Side-chain changes in a nanobody designed against ribosomal protein L30

The starting design is a 113-residue nanobody with no confidently predicted position on its target, the 50S ribosomal protein L30 of Candidatus Woesearchaeota. All structures and binding effects described here are computed, and only experiment could confirm them. Residues are numbered sequentially along each chain, not by an antibody scheme, and CDR1 to CDR3 are the binder's three variable loops.

Target sequence: MADGEDQIAEIKKNLKEDKIVIGTKEVMRELQKGGLSKIFFASNPSAKTEGDISSYARVIGCPTEKLAIPNDELGTVCKKQFFISVVGIKK

Starting design: EVQLVESGGGVVQPGGSLRLSCVASRIIDSLSLMAWYRQTPGNQRDWLATINSQGRTSYADSVKGRFTVSRDNAKNTVYLQMNSLRPEDTALYYCRDDDYDYWGQGTLVTVSS

The predicted pose of the binder on its target:
């Protein structure tokens, strides 16, 4: 299981590189295009968000991981005032 | 499918208060990420406030200290308490499910003397 600090560091690195896709709708759009290398969920996504994205990610072969931090903290990690349940890393 | 219905808009004098409600018309696992936005004619919708399923909140600088978002999960309802209203708060107010981009139809707030 990945260390939570390593997962956050990966997100921050990719944020600096402008490779982060934010939010359920945007992640699903990029996933359908095959443009994501990895997906991170906050600890508290809705069941619908987690289920929909995980099902499609499994079909595409895109790995998913669930963070230990909730969506308010993930929003802060991504430097947003709003909250974030899911992010994707662009290929 | 989720349907969101806003209510509580109306005409109020500057300095006044209104409480908006947003009711989900259908039971869902959670109202995970809910938010309030507003729109004036000819402009994009502006984010105002967000509340998560645990009750954590965040606000746009323009409304911080004047507006309070809250929720009643038993009623599938999110509220926006608006205090110290100003003429520039005149707008159509929407609630949104930020995960799935579901919007209500909006409720109009007019602040004028």
């Amino acid at each position: 299981m990945a260390d939570g600090e390593d997962q956050i560091a990966e997100i921050k690195k990719n944020l600096k590189e402008d490779k982060i896709v934010i939010g359920t709708k945007e992640v699903m759009r990029e996933l359908q295009k095959g443009g994501l290398s990895k997906i991170f969920f906050a600890s508290n996504p809705s069941a619908k968000t987690e289920g929909d994205i995980s099902s499609y990610a499994r079909v595409i072969g895109c790995p998913t991981e669930k963070l230990a931090i909730p969506n308010d903290e993930l929003g802060t990690v991504c430097k947003k005032q709003f909250f974030i349940s899911v992010v994707g890393i662009k290929k | 499918e989720v349907q969101l219905v806003e209510s509580g808009g109306g005409v109020v004098q500057p300095g006044g208060s209104l409480r908006l409600s947003c009711v989900a018309s259908r039971i869902i696992d959670s109202l995970s990420l809910m938010a309030w936005y507003r729109q004036t004619p000819g402009n994009q919708r502006d984010w105002l406030a967000t509340i998560n399923s645990q009750g954590r909140t965040s606000y746009a600088d323009s409304v911080k200290g004047r507006f309070t978002v809250s929720r009643d999960n038993a009623k599938n309802t999110v509220y926006l308490q608006m205090n110290s209203l100003r003429p520039e708060d005149t707008a159509l107010y929407y609630c949104r499910d930020d995960d799935y981009d579901y919007w209500g139809q909006g409720t109009l707030v007019t602040v004028s003397s």

1. The first design puts glycine in place of the binder's Asn52 (CDR2) and leucine in place of Tyr102 (CDR3). Neither original residue has a reliable target partner. The predicted verdict on binding is unfavorable, and the start remains the running best. Glycine adds flexibility and leucine removes an aromatic ring, but without a settled pose no contact explains the decline.

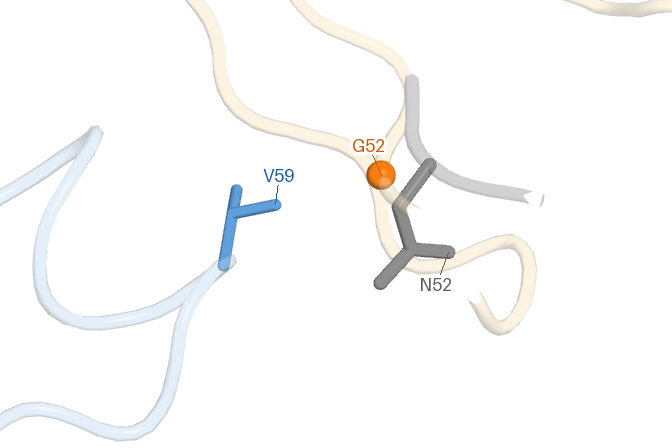
Glycine in place of Asn52 near target Val59, with the old binder laid onto the new pose; in all close-ups the old side chain is gray, the new one orange and target residues blue. These views use one predicted model apiece and draw its polar contacts as dashes; the description keeps to bonds found in a majority of the models.

2. Two CDR2 residues without established contacts change, with proline in place of Asn52 and tyrosine in place of Ser58. Predicted affinity goes down. The binder is still unplaced, so it is unclear whether proline's rigidity or tyrosine's bulk is at fault.

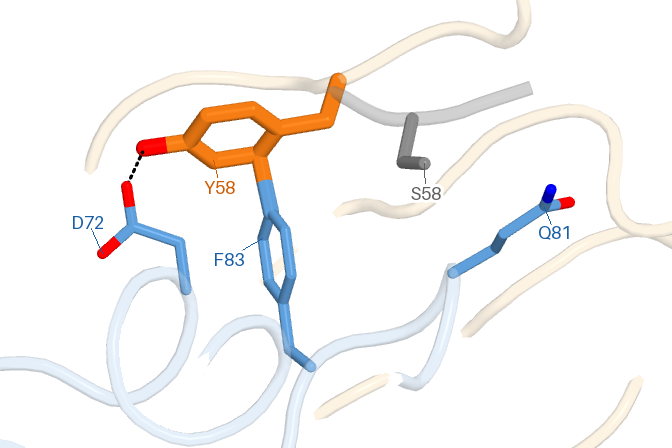
Tyrosine in place of Ser58, with target Asp72, Gln81 and Phe83.

3. This design has tryptophan in place of Leu33 (CDR1) and arginine in place of Tyr59 (CDR2), again with no known contacts to lose. The pair weakens the modelled interaction. Adding a large ring and a positive charge yields no definite binding mode.

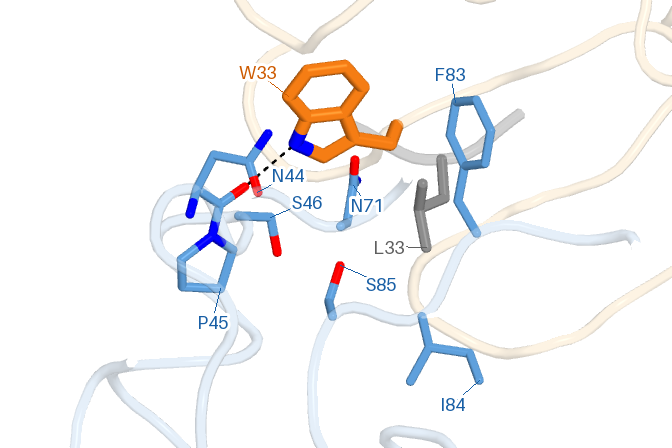
Tryptophan in place of Leu33, with target Asn44 to Ser46, Asn71 and Phe83 to Ser85.

4. Next come leucine in place of Arg56 (CDR2) and tyrosine in place of Asp99 (CDR3), neither of which has an assigned partner. This binder is expected to hold the target less tightly than the running best. Two charges give way to more hydrophobic groups, and the pose stays unresolved.

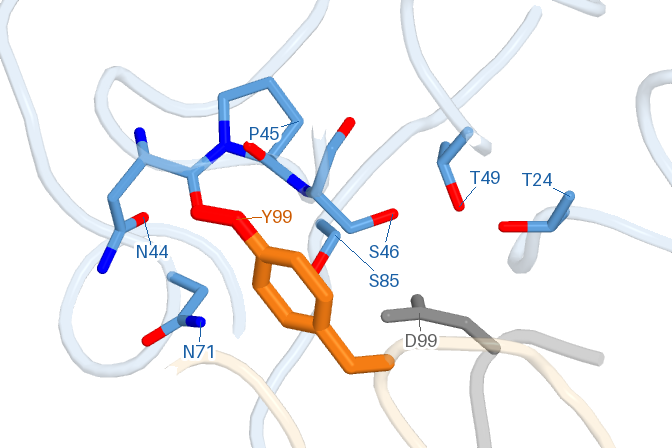
Tyrosine in place of Asp99, with target Thr24, Ser46, Thr49 and Ser85 among the residues drawn.

5. Glycine goes in place of both Ser58 and Tyr102, whose surroundings on the target are undefined. With these changes applied, predicted binding is reduced. Glycines can raise the cost of ordering a loop, though no dependable structure supports that explanation here.

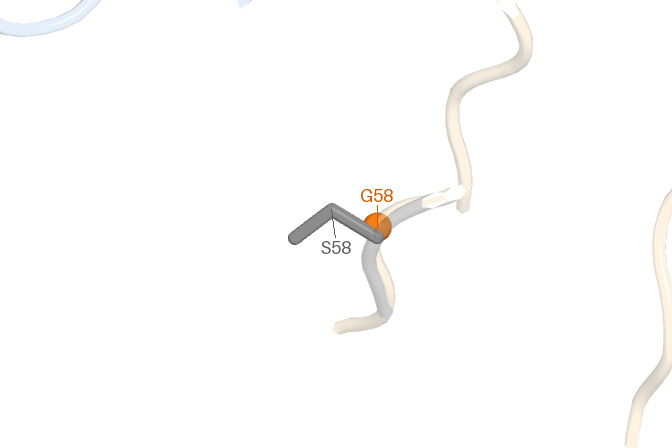
Glycine in place of Ser58, with the old binder laid onto the new pose and no target residue close enough to draw.

6. The changes are serine in place of Asn52 and asparagine in place of Tyr100 (CDR3), two residues with no reliable contacts. Swapping them in gives a weaker binder in the prediction. The smaller polar side chains leave the placement uncertain and the cause unknown.

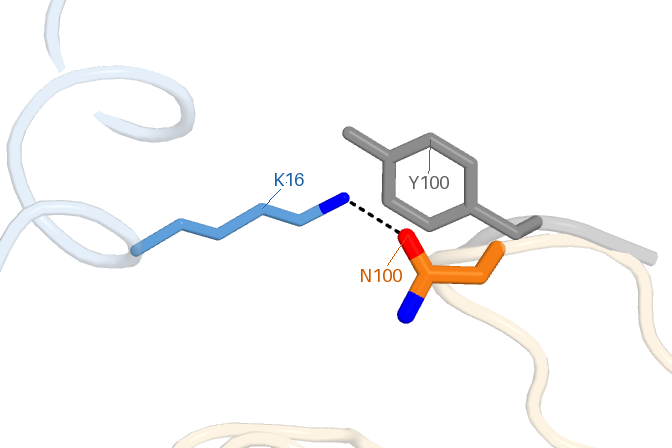
Asparagine in place of Tyr100 near target Lys16, with the old binder laid onto the new pose.

7. Asparagine in place of Tyr100 returns, now with threonine in place of Ser58, neither position having a defined partner. The computed verdict is unfavorable, and no firm pose emerges. The asparagine is common to two poorer designs, but is not tested alone in either.

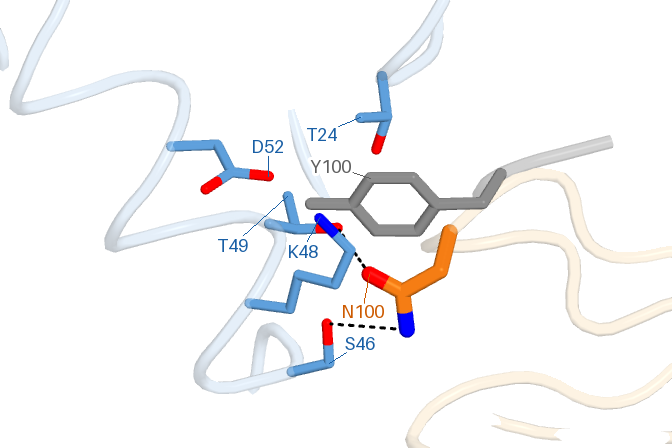
Asparagine in place of Tyr100, with target Thr24, Ser46, Lys48, Thr49 and Asp52.

8. Glycine in place of Asn52 is combined with asparagine in place of Asp101 (CDR3), both at positions without known contacts. Predicted affinity falls, so the start is still the running best. A negative charge is removed with little change in shape, but there is no credible interface against which to interpret it.

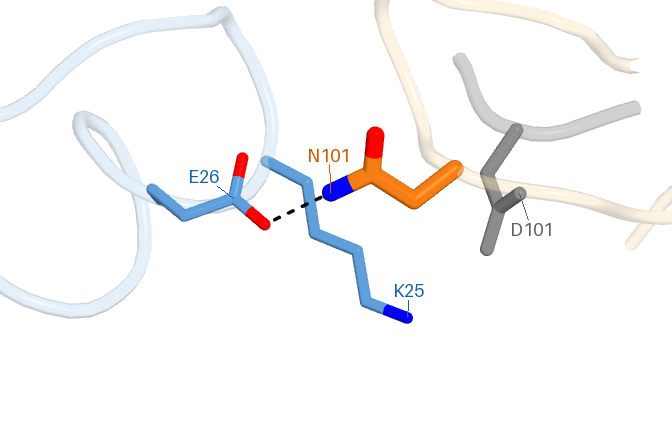
Asparagine in place of Asp101, with target Lys25 and Glu26.

9. This design has alanine in place of Ser32 (CDR1) and lysine in place of Arg56, neither of which has an established partner. Together they strengthen the predicted interaction, and both are carried forward in a new running best. The binder now adopts a well-defined pose. Ala32 rests against target Ser46, while Lys56 lies against target Phe83 and Asp72 and forms a salt bridge with the latter. Lysine plausibly suits this spot by offering a hydrocarbon stem to the ring and a positive tip to the acid. Arginine is also positive, however, so charge alone cannot explain the gain, and the alanine may contribute.

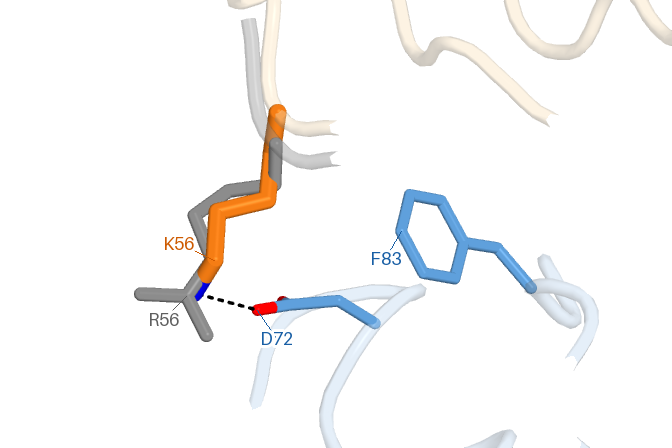
Lysine in place of Arg56, with target Asp72 and Phe83.

10. Lysine goes in place of both Thr50 (CDR2) and Tyr100. In the running best, Thr50 touches target Phe83. Tyr100 lies against target Thr24, Lys48 and Thr49, and hydrogen-bonds to target Asp52 and to the backbone of Lys48 and Thr49. The variant should bind far less tightly, by prediction, and its pose is no longer dependable. A charge may be poorly accommodated against Phe83, or the lysine at 100 may be repelled by target Lys48.

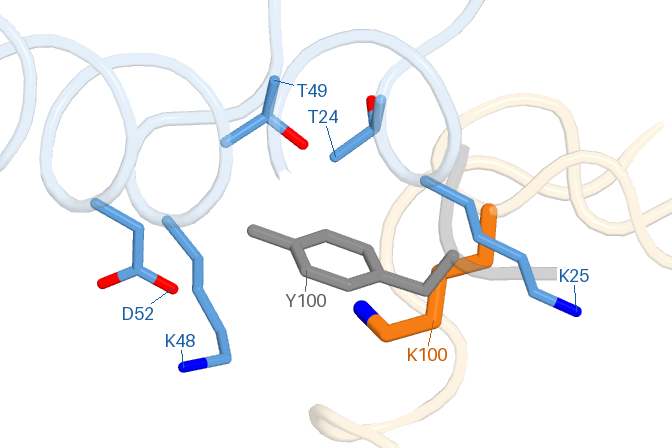
Lysine in place of Tyr100, with target Thr24, Lys25, Lys48, Thr49 and Asp52.

11. The changes are glutamine in place of Asn52 and glutamate in place of Asp99. The binder's Asn52 hydrogen-bonds to target Asn71 and touches Phe83. Asp99 hydrogen-bonds to target Ser85 and, through its backbone, to Thr24 and the backbone of Lys25. With both applied, modelled binding is sharply reduced and the pose dissolves. Each side chain keeps its functional group but grows by one carbon, which suggests that reach matters at one or both sites.

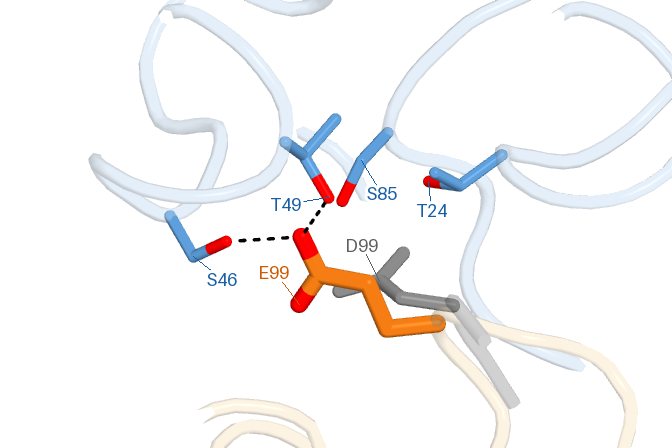
Glutamate in place of Asp99, with target Thr24, Ser46, Thr49 and Ser85.

12. Aspartate in place of Asn52 alters the partner of target Asn71 and Phe83, while glutamine in place of Tyr100 removes the ring beside target Thr24, Lys48 and Thr49. The result is a much weaker predicted binder with no settled position. Aspartate keeps asparagine's shape but cannot donate a side-chain hydrogen bond, and glutamine offers less nonpolar surface than tyrosine. Either could be responsible.

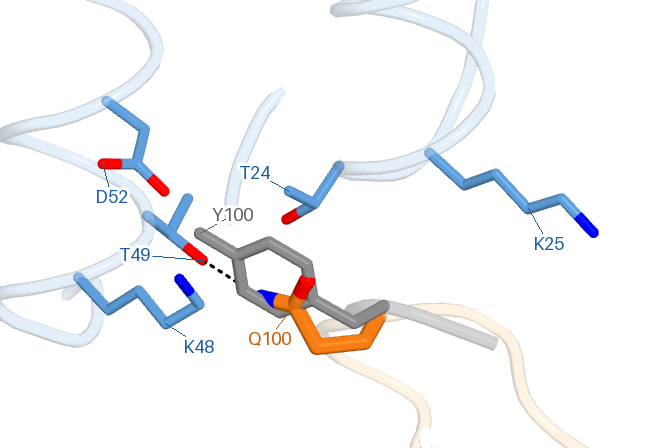
Glutamine in place of Tyr100, with target Thr24, Lys25, Lys48, Thr49 and Asp52.

13. This design puts tyrosine in place of Lys56, the partner of target Asp72 and Phe83, and asparagine in place of Asp99, which bonds to target Thr24, Lys25 and Ser85. The computed verdict is strongly unfavorable, and the placement becomes unreliable. Tyrosine cannot form the salt bridge, and neutral asparagine is generally a weaker hydrogen-bond acceptor than aspartate, so either charge may be needed.

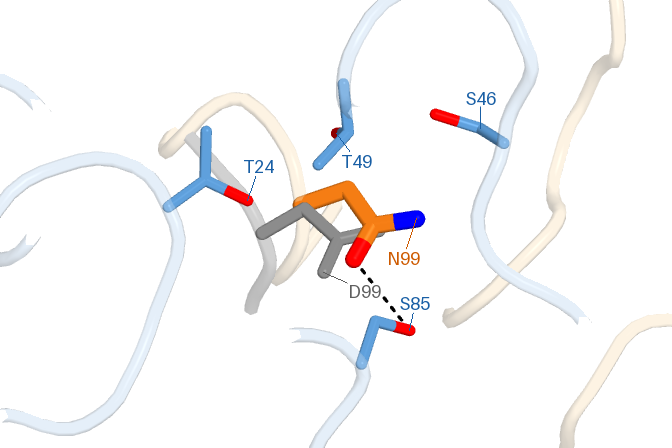
Asparagine in place of Asp99, with target Thr24, Ser46, Thr49 and Ser85.

14. Tryptophan in place of Leu33 is paired with glutamine in place of Asp99. Leu33 nestles against target Phe83 and Ile84, and Asp99 supplies the hydrogen bonds just described. Predicted affinity drops steeply, and no clear pose survives. Tryptophan may crowd a hydrophobic patch that leucine already fits, while glutamine changes both length and charge at 99.

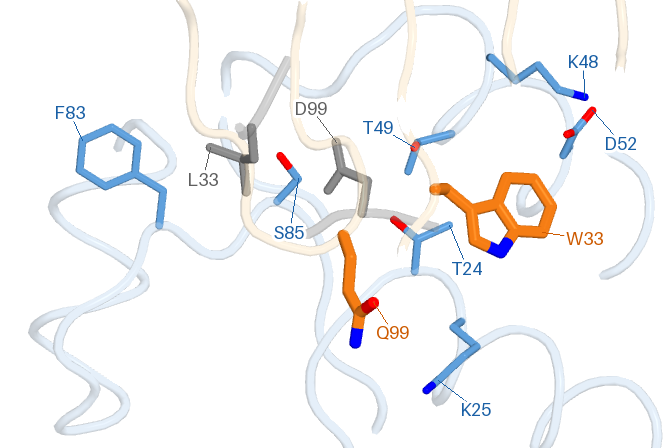
Glutamine in place of Asp99 and tryptophan in place of Leu33, with target Thr24, Thr49, Phe83 and Ser85 among the residues drawn.

15. Within CDR2, alanine goes in place of Ser53, which has no persistent target contact, and glutamate in place of Gln54, which only grazes target Asn44. The pair strengthens the modelled interaction and is carried forward as the running best. Glu54 now rests on Asn44 and hydrogen-bonds to it, although the binder's Tyr100 loses its packing against target Thr49. A carboxylate is a good acceptor for an asparagine amide, making Glu54 the likelier source of the gain. Ala53 still has no steady partner, but an indirect effect is possible.

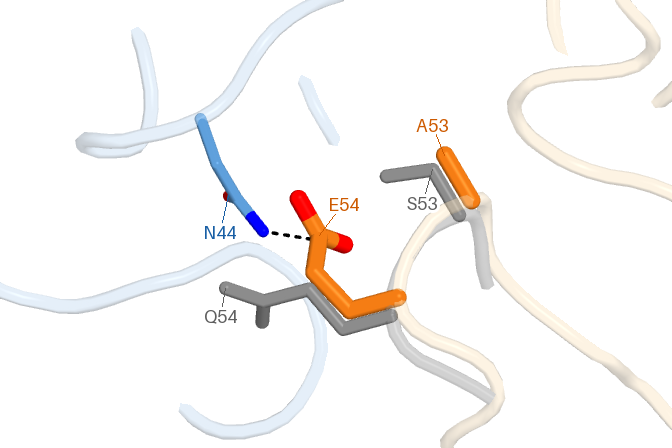
Glutamate in place of Gln54 and alanine in place of Ser53, with target Asn44.

16. The next design has threonine in place of Leu33, which touches target Phe83, and tyrosine in place of Asp99, which hydrogen-bonds to target Thr24, Ser85 and the Lys25 backbone. It is expected to bind much less tightly than the running best, and it cannot be placed reliably. Threonine offers Phe83 less hydrophobic surface, and tyrosine probably fits badly among aspartate's closely spaced polar partners.

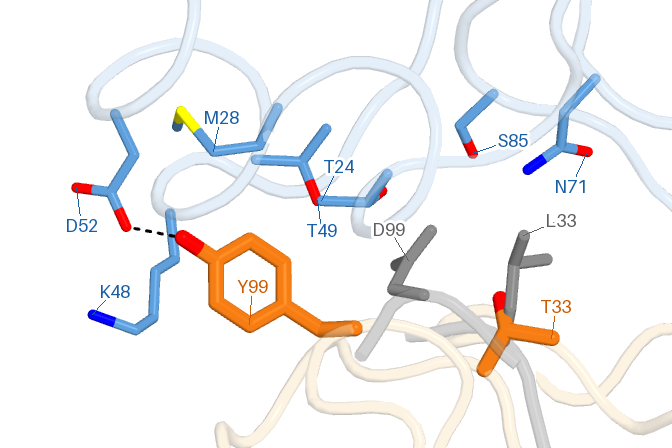
Tyrosine in place of Asp99 and threonine in place of Leu33, with target Thr24, Thr49, Asn71 and Ser85 among the residues drawn.

17. In CDR3, leucine goes in place of Tyr100 and glycine in place of Asp101. Tyr100 touches target Thr24 and Lys48 and hydrogen-bonds to target Asp52, while Asp101 lies against target Lys25 in a salt bridge. With these changes, predicted binding is greatly enhanced, and both pass into the new running best. Leu100 keeps only the contact with Lys48, and Gly101 scarcely reaches Lys25. The binder's Asp99 now bonds to target Thr24 through its own backbone instead of its side chain, and gains a bond to the backbone of target Ser46. Framework Asp61 gains a hydrogen bond to target Gln81, while the binder's Asp29 leaves Lys48.

The smaller residues may let the loop seat Asp99 better, outweighing the lost bonds. Leucine also offers the stem of Lys48 a nonpolar partner, unlike the asparagine, lysine and glutamine tried here, although its contribution cannot be separated from glycine's.

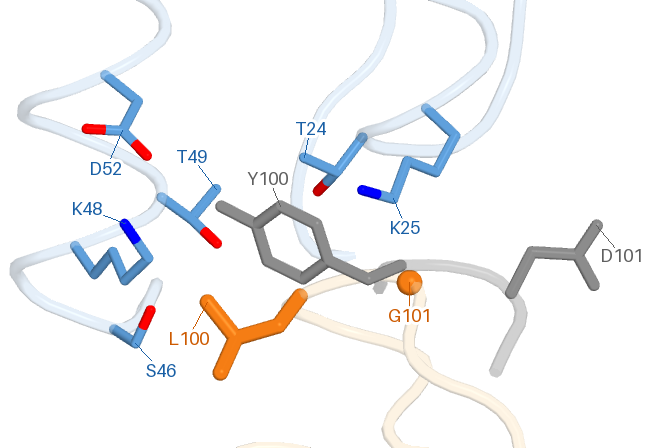
Leucine in place of Tyr100 and glycine in place of Asp101, with target Thr24, Lys25, Ser46, Lys48, Thr49 and Asp52.

18. This design puts isoleucine in place of Thr50, which touches target Phe83, and glutamine in place of Tyr102, which only brushes target Lys25 and Lys48. The swap gives a far weaker predicted binder and is not kept. Ile50 reaches both Phe82 and Phe83, Gln102 has no lasting contact, and the backbone of Gly101 gains a hydrogen bond to target Lys25. These contacts do not explain the loss, and they caution that touching more of the target need not improve a design.

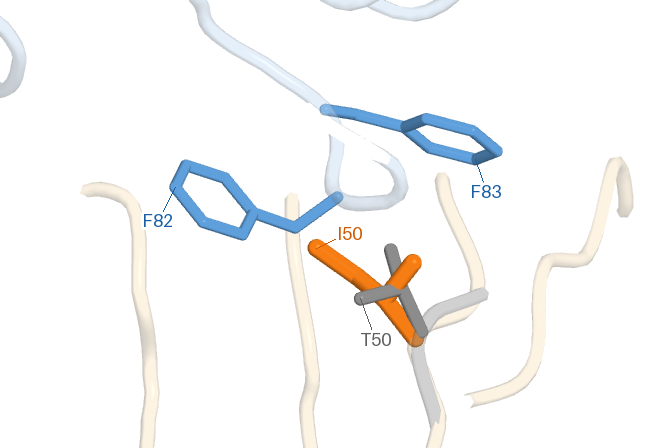
Isoleucine in place of Thr50, with target Phe82 and Phe83.

The overall best is design 17, which carries Ala32, Ala53, Glu54, Lys56, Leu100 and Gly101. It has a confidently modelled interface and is predicted to bind far better than the start.

Final design: EVQLVESGGGVVQPGGSLRLSCVASRIIDSLALMAWYRQTPGNQRDWLATINAEGKTSYADSVKGRFTVSRDNAKNTVYLQMNSLRPEDTALYYCRDDDLGYWGQGTLVTVSS

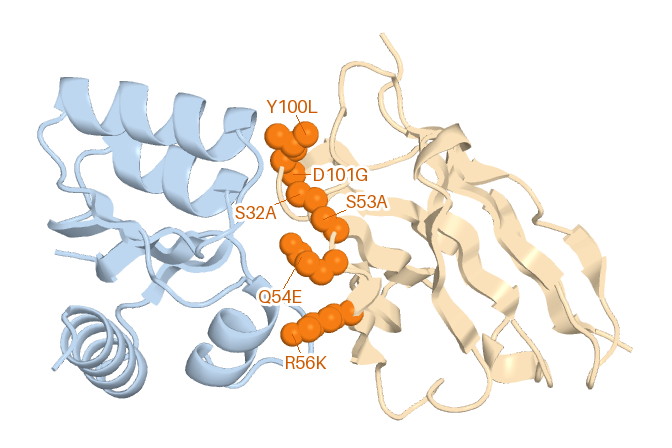
The final complex, with the target pale blue, the binder pale orange and the side chains that differ from the start as orange spheres.

The predictions favor a binder that surrounds Phe83 in the target's Gln81 to Ser85 loop. The binder's Leu33, Thr50, Asn52, Lys56 and Ser58 all touch this residue, with Leu33 also reaching target Ile84 and framework Trp47 covering target Gln81 and Phe82. Around this hydrophobic center, they favor matched polar groups: a short amide at 52 for target Asn71, lysine at 56 for Asp72, glutamate at 54 for Asn44, and Ser58 and Asp61 for Gln81.

A second anchor is the binder's Asp99, a short acidic residue whose side chain and backbone together hydrogen-bond to target Thr24, Ser46, Thr49 and Ser85. Nearby, the predictions favor modest nonpolar residues, with alanine at 32 against target Ser46 and leucine at 100 against target Lys48, followed by glycine at 101. The salt bridge to target Lys25 appears dispensable.

They disfavor replacing Asn52 or Asp99, even with close relatives, as well as tryptophan or threonine at 33, lysine or isoleucine at 50, an uncharged residue at 56, and asparagine, glutamine or lysine at 100. Since every change is made with a partner, these preferences are inferred from pairs and remain provisional for any single position.